# Side-chain swaps in a minibinder against the Poxa3b laccase small subunit

The target is the Poxa3b laccase small subunit from Marasmiineae.

Target sequence: MLFRSLFSLACISAALANPLHSRQTENTNDQINQIVDSLDMAIHVSIPNIITLQANHNASDDTIGPEIADLVTAFNSTANDLNDTPISAGSNTTRPRNDDIVVTFTTALSLTTTGISGLTDDMVPGLTGMFAPLDEAIAASIAALNRTLPGSGTLTHIMMLDARQFLADEGMTESLAALGF

Starting binder sequence: ESYAERLLRKAREYIELARADDGITERSLSYKASARHLLRLAERFVEIGDLSPEAFDEVRQQYLEHFGVDIQ

Predicted structure:
Amino acid sequence: MLFRSLFSLACISAALANPLHSRQTENTNDQINQIVDSLDMAIHVSIPNIITLQANHNASDDTIGPEIADLVTAFNSTANDLNDTPISAGSNTTRPRNDDIVVTFTTALSLTTTGISGLTDDMVPGLTGMFAPLDEAIAASIAALNRTLPGSGTLTHIMMLDARQFLADEGMTESLAALGF
Amino acid sequence: ESYAERLLRKAREYIELARADDGITERSLSYKASARHLLRLAERFVEIGDLSPEAFDEVRQQYLEHFGVDIQ
């Protein structure tokens, strides 16, 4: 998998594959922005539900589980849709700009990481099992955004600095790695 | 428009989304939380001189007026 890419680093520069995938580069930021906006909307449904369940002392495997599953679905759908989107030429002048997309994505991810931070194994005995697939889905979304909007990873990393400790406390090791922590 | 000014523009968007949701639902409170997050980040840029205090205070005041609490 990575073996071929790593060992042909110099060959990739001269290799014939470079021009094949760039047969045309278009600004697909509209598509990327719609995908990220859909994720943001889904998070602004599920996270308030999780917070409300906690505040009402109703957090349990049966009540939290479906909300976490919905988050997993939203992040996996985002990753899949981004991976199906042509790599964007991007824009720093025409809206949606590269940074507009990153601000939305990282704000939604920060809400997710802080919104689940109050959950405990005492309340939700299955919590660790719920967070594992969420971690994978988040990491997949980060990787897909980095691929589809080249160069976005630097700002994503910077904007998520404040969330680093929440992710670590939540055991989100795949997400930490995807953010470059 | 600088990066810090984009943070402010997105924060205003979240404030307006909370207003459109009548400001009393859990969904509206989540938009409040997202706006607060962005304003706290933007405040760091005011502190280092990369964002106008006036521009920041305009949006911070909108947040305070709508939600009745400061971003602290």
């Amino acid at each position: 998998m990575l073996f071929r890419s790593l060992f042909s680093l110099a060959c990739i520069s001269a290799a014939l594959a470079n021009p094949l995938h760039s047969r045309q580069t278009e600004n697909t930021n509209d598509q990327i922005n719609q995908i990220v906006d859909s994720l943001d909307m889904a998070i602004h449904v599920s996270i308030p539900n999780i917070i409300t369940l906690q505040a009402n002392h109703n957090a349990s495997d049966d009540t939290i589980g479906p909300e976490i599953a919905d988050l997993v679905t939203a992040f996996n759908s985002t990753a899949n849709d981004l991976n199906d989107t042509p790599i964007s030429a991007g824009s720093n002048t025409t809206r949606p700009r590269n940074d507009d997309i990153v601000v939305t994505f990282t704000t939604a991810l920060s809400l997710t990481t802080t919104g689940i931070s109050g959950l405990t194994d005492d309340m939700v005995p299955g919590l660790t099992g719920m967070f594992a697939p969420l971690d994978e889905a988040i990491a997949a979304s980060i990787a897909a955004l980095n691929r589809t909007l080249p160069g976005s990873g630097t700002l994503t990393h910077i904007m998520m600095l404040d969330a680093r400790q929440f992710l670590a406390d939540e055991g989100m090791t795949e997400s930490l790695a995807a953010l470059g922590f | 428009e600088s990066y810090a000014e984009r943070l402010l523009r997105k924060a205003r968007e979240y404030i307006e989304l909370a207003r459109a949701d009548d400001g009393i639902t859990e969904r509206s409170l989540s938009y409040k939380a997202s706006a607060r997050h962005l304003l706290r980040l933007a405040e760091r840029f005011v502190e280092i001189g990369d964002l106008s205090p006036e521009a920041f205070d305009e949006v911070r005041q909108q947040y305070l007026e709508h939600f009745g609490v400061d971003i602290q």

All structures and binding outcomes here are computed predictions, not measurements.

Round 1. Y31S alters the binder's second helix, where Tyr31 rests against target His44. Introducing it greatly decreases predicted affinity relative to the baseline, the best design so far and for now the starting one. The variant has no reliable placement on the target and is dropped. Serine is probably too short to replace the ring's contact with the histidine.

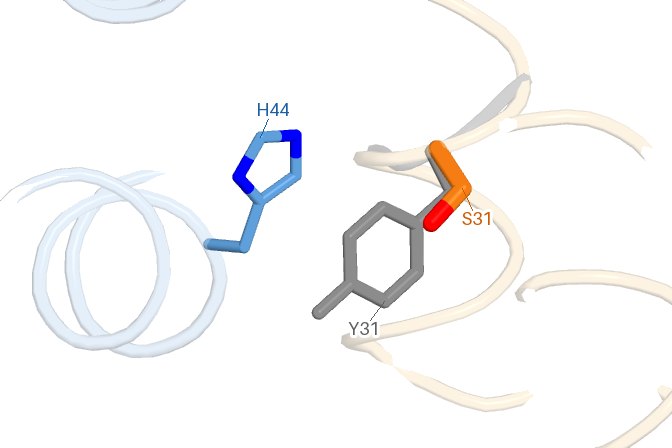
Y31S laid onto the earlier pose beside target His44, with the old side chain gray, the new one orange and target residues blue. Here and below, any dashes link polar atoms that lie close in one sampled model; the discussion ignores those that don't recur across predictions.

Round 2. H37F replaces a second-helix histidine that only grazes target Thr107 and Ser110. The model reports improved binding, and the variant becomes the baseline. Phe37 sits firmly against both residues and also reaches target Met159. A nonpolar ring likely suits the methionine and the threonine's methyl group better than a polar one does.

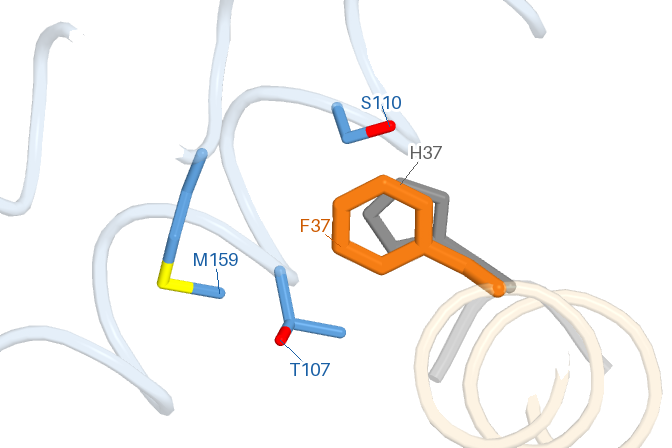
H37F with target Thr107, Ser110 and Met159.

Round 3. R27V+L41T changes two second-helix residues: Arg27 brushes target His44, Val45 and Pro48, while Leu41 lies against target Met159. The variant is predicted to engage the target less strongly than the baseline and is set aside. Val27 settles against Pro48, but Thr41 hardly reaches Met159. Thinner nonpolar cover on the methionine is a plausible cause, though the two swaps cannot be separated.

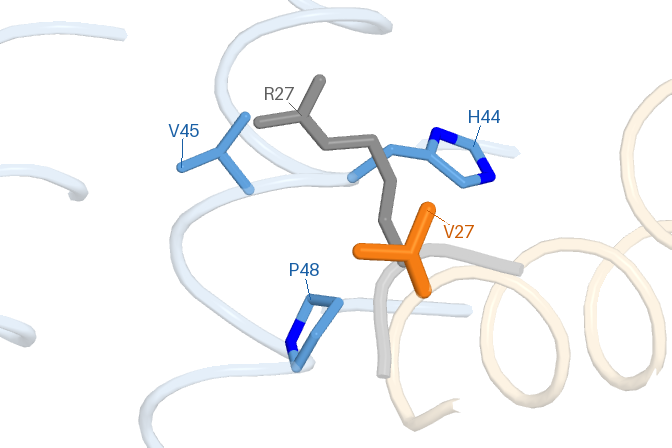
R27V with target His44, Val45 and Pro48.

Round 4. S34F replaces a second-helix serine that hydrogen-bonds to target His44. When it is modeled, the complex is strongly destabilized, so Ser34 stays. No dependable pose emerges. Phenylalanine cannot make the hydrogen bond, and its bulk probably crowds a spot where the binder comes close to the target.

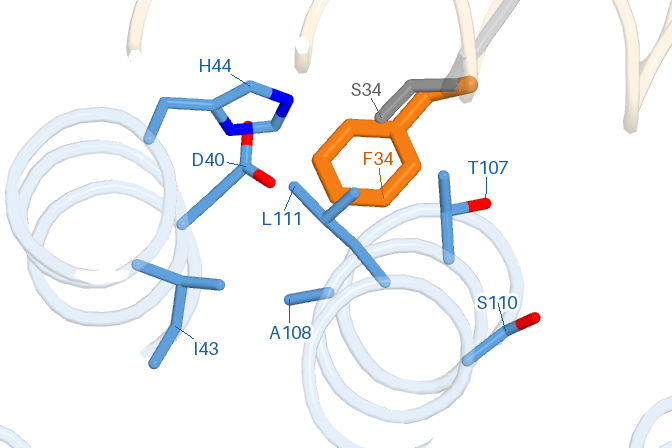
S34F laid onto the earlier pose, with target Asp40, His44, Thr107 and neighboring residues.

Round 5. Y3I sits early in the binder's first helix, where Tyr3 touches target Asp99 and Leu155. The predicted result for binding is a gain over the baseline, and Ile3 is carried forward. It touches the same target residues, so the contacts alone do not explain the gain. The more compact side chain may simply fit better there.

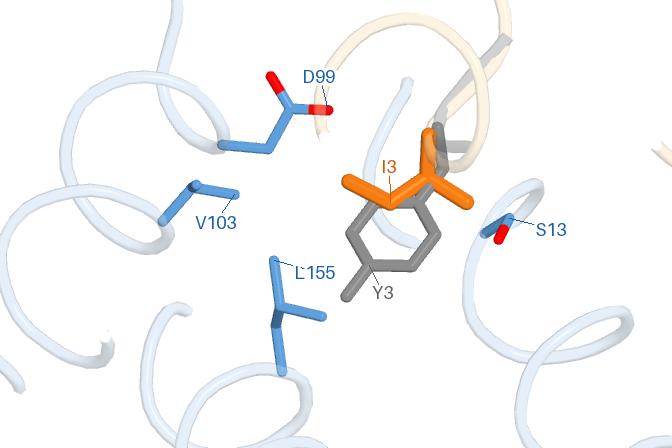
Y3I, with the old binder laid onto the new pose, near target Asp99, Val103 and Leu155.

Round 6. E1R+E26R+F37L+L38F spans the binder's tip and second helix. Glu1 forms a salt bridge with target Arg97, and Glu26 meets target Pro48 and Thr52. Phe37 covers target Thr107, Ser110 and Met159, with Leu38 also on Thr107. The computed effect on binding is very unfavorable, and the baseline stands. The binder shifts: Arg1 finds no lasting partner, Arg26 skims target Arg95 and Asp100, Leu37 moves to target His44 and Leu111, and Phe38 lands on target Leu111 and Thr114. Binder Ile3 and Arg6 also lose target Asp99, and binder Leu7 loses target Val103. Reversing the charge beside Arg97 and reshaping the central packing could both contribute.

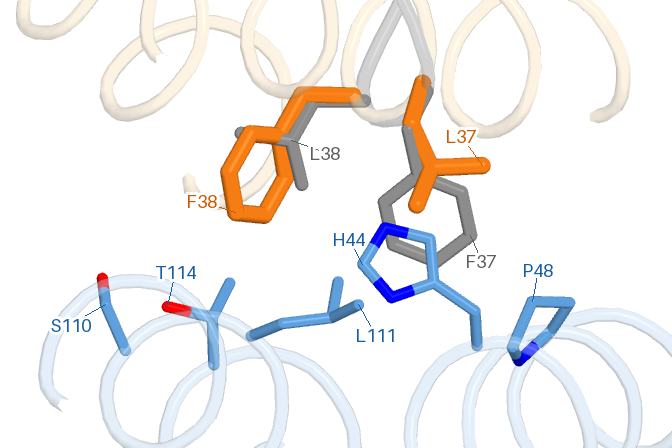
F37L+L38F, with the old binder laid onto the new pose, near target His44, Leu111 and Thr114.

Round 7. I3S+L41F alters Ile3, which contacts target Asp99 and Leu155, and Leu41, which contacts target Met159. Introducing the pair leaves predicted affinity about unchanged, and it is not adopted. Ser3 gives up Leu155 but hydrogen-bonds to Asp99, while Phe41 reaches target Ile158 as well as Met159. Binder Leu38 moves from target Thr107 to Val103. Gains and losses may cancel, or each swap may be nearly neutral.

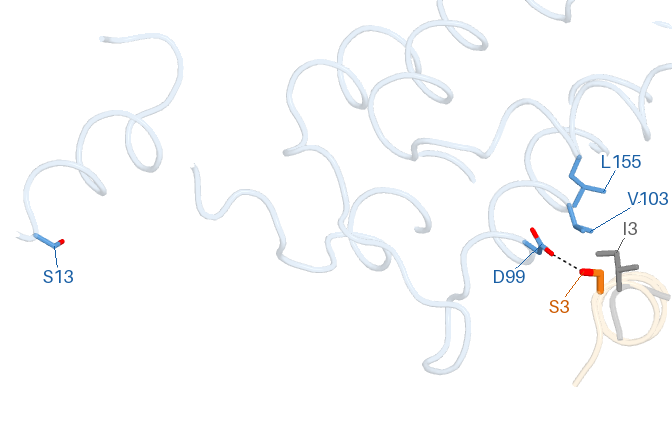
I3S with target Asp99, Val103 and Leu155.

Round 8. A33G removes a second-helix methyl group that lightly touches target Leu111. The model reports impaired binding, so Ala33 remains. Gly33 has no lasting contact with the target. The lost touch is small, and glycine's tendency to loosen a helix may matter as much.

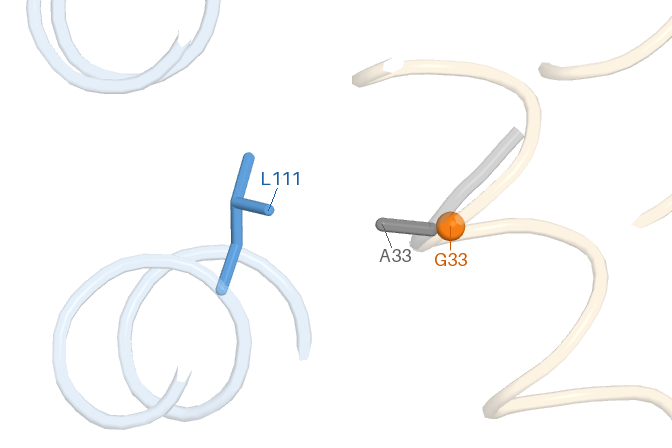
A33G with target Leu111.

Round 9. L7Y changes a first-helix leucine that leans on target Val103. The variant is predicted to engage the target much more strongly than the baseline, and replaces it. Tyr7 keeps Val103 and extends to target Met159, which binder Phe37 and Leu41 already contact. The longer aromatic side chain likely fills out this nonpolar cluster, letting both helices grip the same methionine.

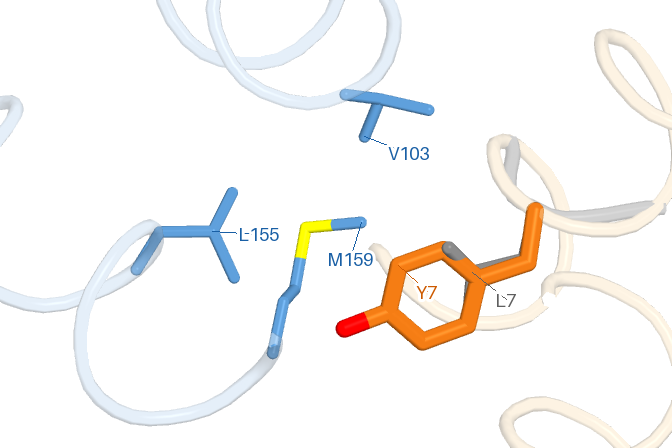
L7Y with target Val103, Leu155 and Met159.

Round 10. E26P+F45K alters the second helix at Glu26, which lies against target Pro48 and Thr52, and at Phe45, which has no steady target partner. When the pair is modeled, the complex is stabilized, and both swaps join the baseline. Pro26 retains only Pro48, and Lys45 also stays clear of the target, so new contacts are not the explanation. Proline may steady the start of the helix, or lysine may suit a position outside the interface; neither is tested alone.

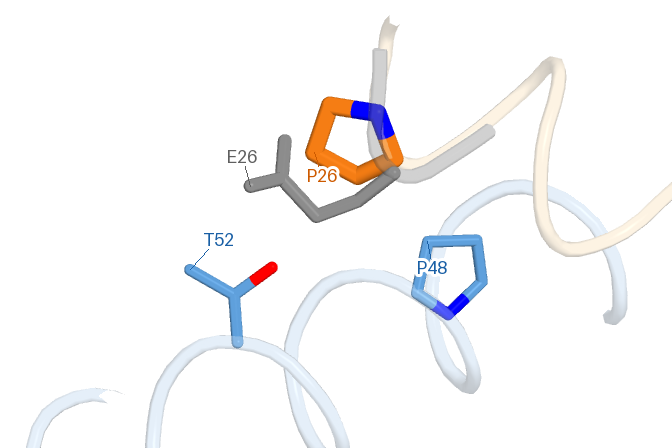
E26P with target Pro48 and Thr52.

Round 11. I3Y+S34T restores tyrosine where Ile3 meets target Asp99 and Leu155, and adds a methyl group to Ser34, the hydrogen-bond partner of target His44. The predicted result for binding is a large loss relative to the baseline, which is retained. The model cannot place the variant with confidence. Tyr3 was tolerated in the starting design, so suspicion falls on Thr34, whose branch may crowd the site despite its hydroxyl. However, Tyr3 now has Tyr7 as a neighbor and could share the blame.

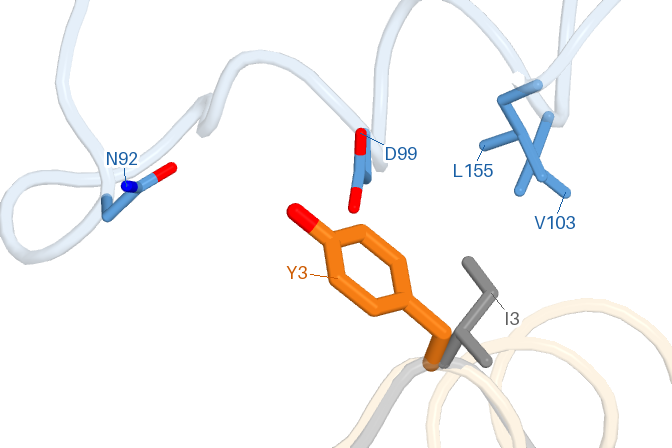
I3Y laid onto the earlier pose, with target Asn92, Asp99, Val103 and Leu155.

Round 12. A4G+D21E+R44K+Q72N changes Ala4 in the first helix, Asp21 and Gln72 in loops, and Arg44 in the second helix. Only Arg44 has a steady contact, a salt bridge with target Asp162. The computed effect on binding is favorable, and all four swaps enter the baseline. Lys44 preserves the salt bridge, and the others remain out of steady contact. The contacts offer no reason for the gain, and no single swap can be credited.

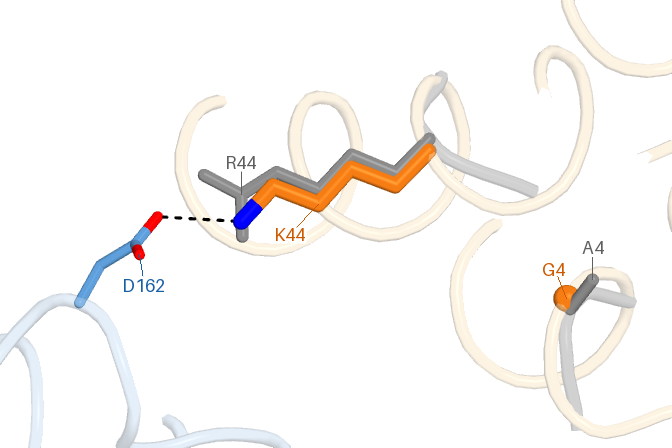
R44K+A4G with target Asp162.

Round 13. E1L+Y7R+A33V+L38Q alters Glu1, paired with target Arg97 but also near the like-charged Asp100; Tyr7, on target Val103 and Met159; Ala33, grazing target Leu111; and Leu38, on target Thr107. Introducing the set sharply decreases predicted affinity, and it is discarded. No trustworthy pose results. Putting charged arginine and polar glutamine into largely nonpolar packing is a likely cause, though the other swaps may add to it.

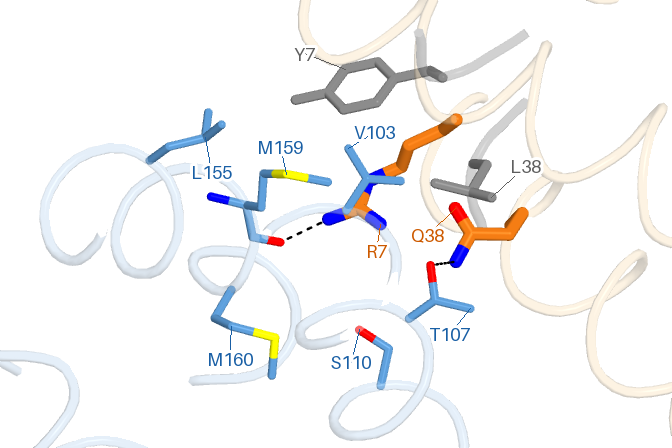
Y7R+L38Q with target Val103, Thr107, Met159 and neighboring residues.

Round 14. Y14H replaces a first-helix tyrosine that hydrogen-bonds to target Asp40 and fits against Asp40, His44 and Thr107. The model reports impaired binding, so Tyr14 stays. His14 merely brushes Thr107. Binder Arg6 trades packing on target Arg97 for Asp100, while binder Ile3 and Lys10 lose their packing on target Asp99 and Thr104, respectively. Histidine seems too short to reach Asp40, and its effect appears to spread along the helix.

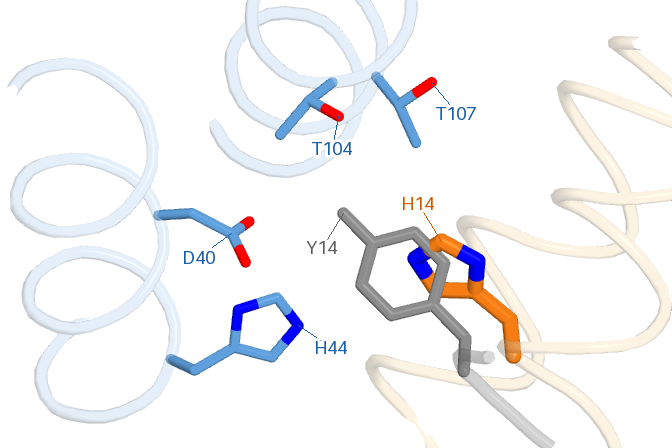
Y14H with target Asp40, His44, Thr104 and Thr107.

Round 15. Y14Q puts a flexible amide at the same site, where Tyr14 spans target Asp40, His44 and Thr107. The variant is predicted to engage the target far less strongly than the baseline and is dropped. Gln14 only skims His44. Arg6 shifts as before, Lys10 again loses its packing on Thr104, and binder Ser34 loses its hydrogen bond to His44, although binder Phe37 picks up target Thr106. Together, the two swaps suggest that this site needs tyrosine's broad ring and far-reaching hydroxyl, and that polarity alone is insufficient.

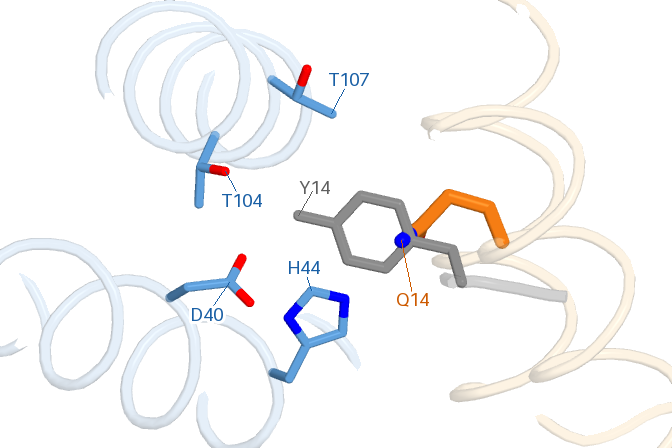
Y14Q with target Asp40, His44, Thr104 and Thr107.

Round 16. Y31L+L38F changes Tyr31, against target His44, and Leu38, against target Thr107. When the pair is modeled, the complex is severely destabilized, and the baseline holds. The variant has no convincing pose. Leucine, like serine earlier, may be a poor substitute for a ring beside His44. Phe38 also featured in the shifted complex of round 6, so either swap could be responsible.

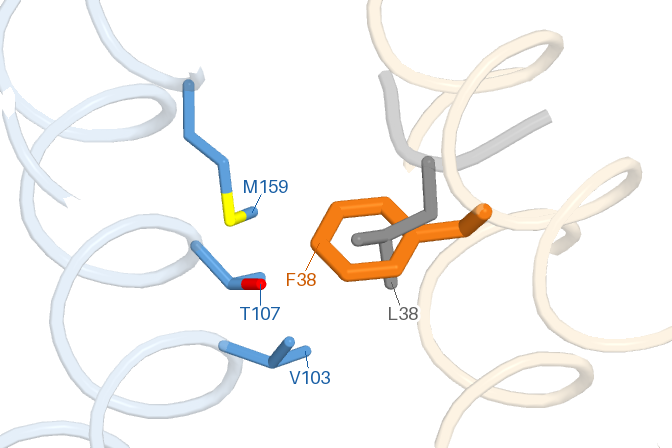
L38F with target Val103, Thr107 and Met159.

Round 17. R27N+S30H changes neighboring turns of the second helix, where Arg27 now lies along target His44 and Ser30 nestles against target Pro48 and Leu111. The predicted result for binding is a large loss relative to the baseline, so neither is kept. The binder's position becomes uncertain. Histidine may be too large for the serine's space, and asparagine may be too short to cover His44.

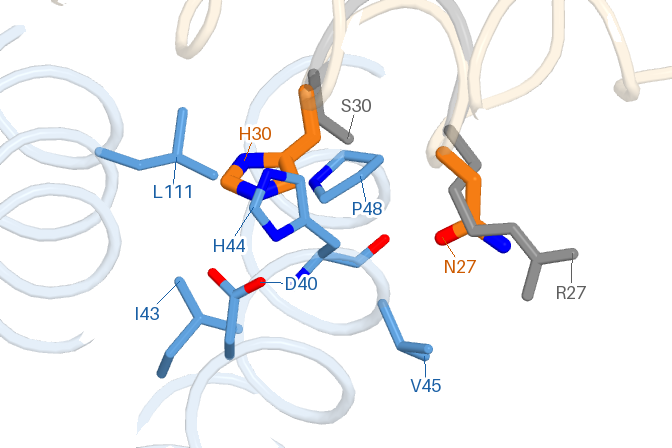
S30H+R27N laid onto the earlier pose, with target His44, Pro48, Leu111 and neighboring residues.

The best design overall comes from round 12 and carries Y3I+A4G+L7Y+D21E+E26P+H37F+R44K+F45K+Q72N. It is predicted to bind far better than the starting design, with a confidently modeled interface.

Final binder sequence: ESIGERYLRKAREYIELARAEDGITPRSLSYKASARFLLRLAEKKVEIGDLSPEAFDEVRQQYLEHFGVDIN

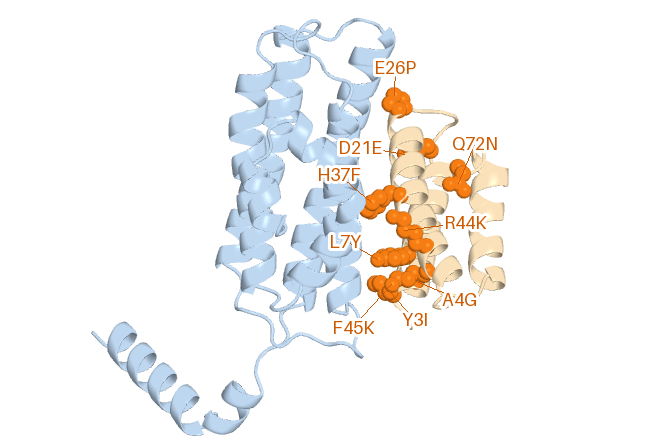
The whole final complex, with the target pale blue, the binder pale orange and side chains that differ from the start as orange spheres.

The predictions favor a binder that covers the target's nonpolar patch around Val103, Leu155 and Met159, extending to Thr107. Aromatic side chains at binder positions 7 and 37 have the clearest support, and each adds a contact with Met159. Isoleucine is preferred to tyrosine at position 3. Leucines at 38 and 41 complete the patch, though Phe41 is tolerated alongside Ser3.

Around target Asp40 and His44, the predictions favor keeping binder Tyr14 for its ring and hydrogen bond, Tyr31 for its packing, and Ser34 as a small hydrogen-bond partner. Nearby, the best design has Ser30 and Ala33, with Pro26 against target Pro48. At the edges it pairs binder Glu1 with target Arg97, binder Arg6 and Arg9 with the acidic Asp99 and Asp100 region, and binder Lys44 with target Asp162, while binder Lys10 hydrogen-bonds to target Thr104. None of these edge contacts is tested in isolation.

The predictions argue against shortening either tyrosine at 14 or 31, adding bulk at 34, or placing glycine at 33. Less certainly, because the evidence comes from combined swaps, they also disfavor enlarging 30 or 38, shortening 27, and putting arginine at 7, glutamine at 38 or threonine at 41.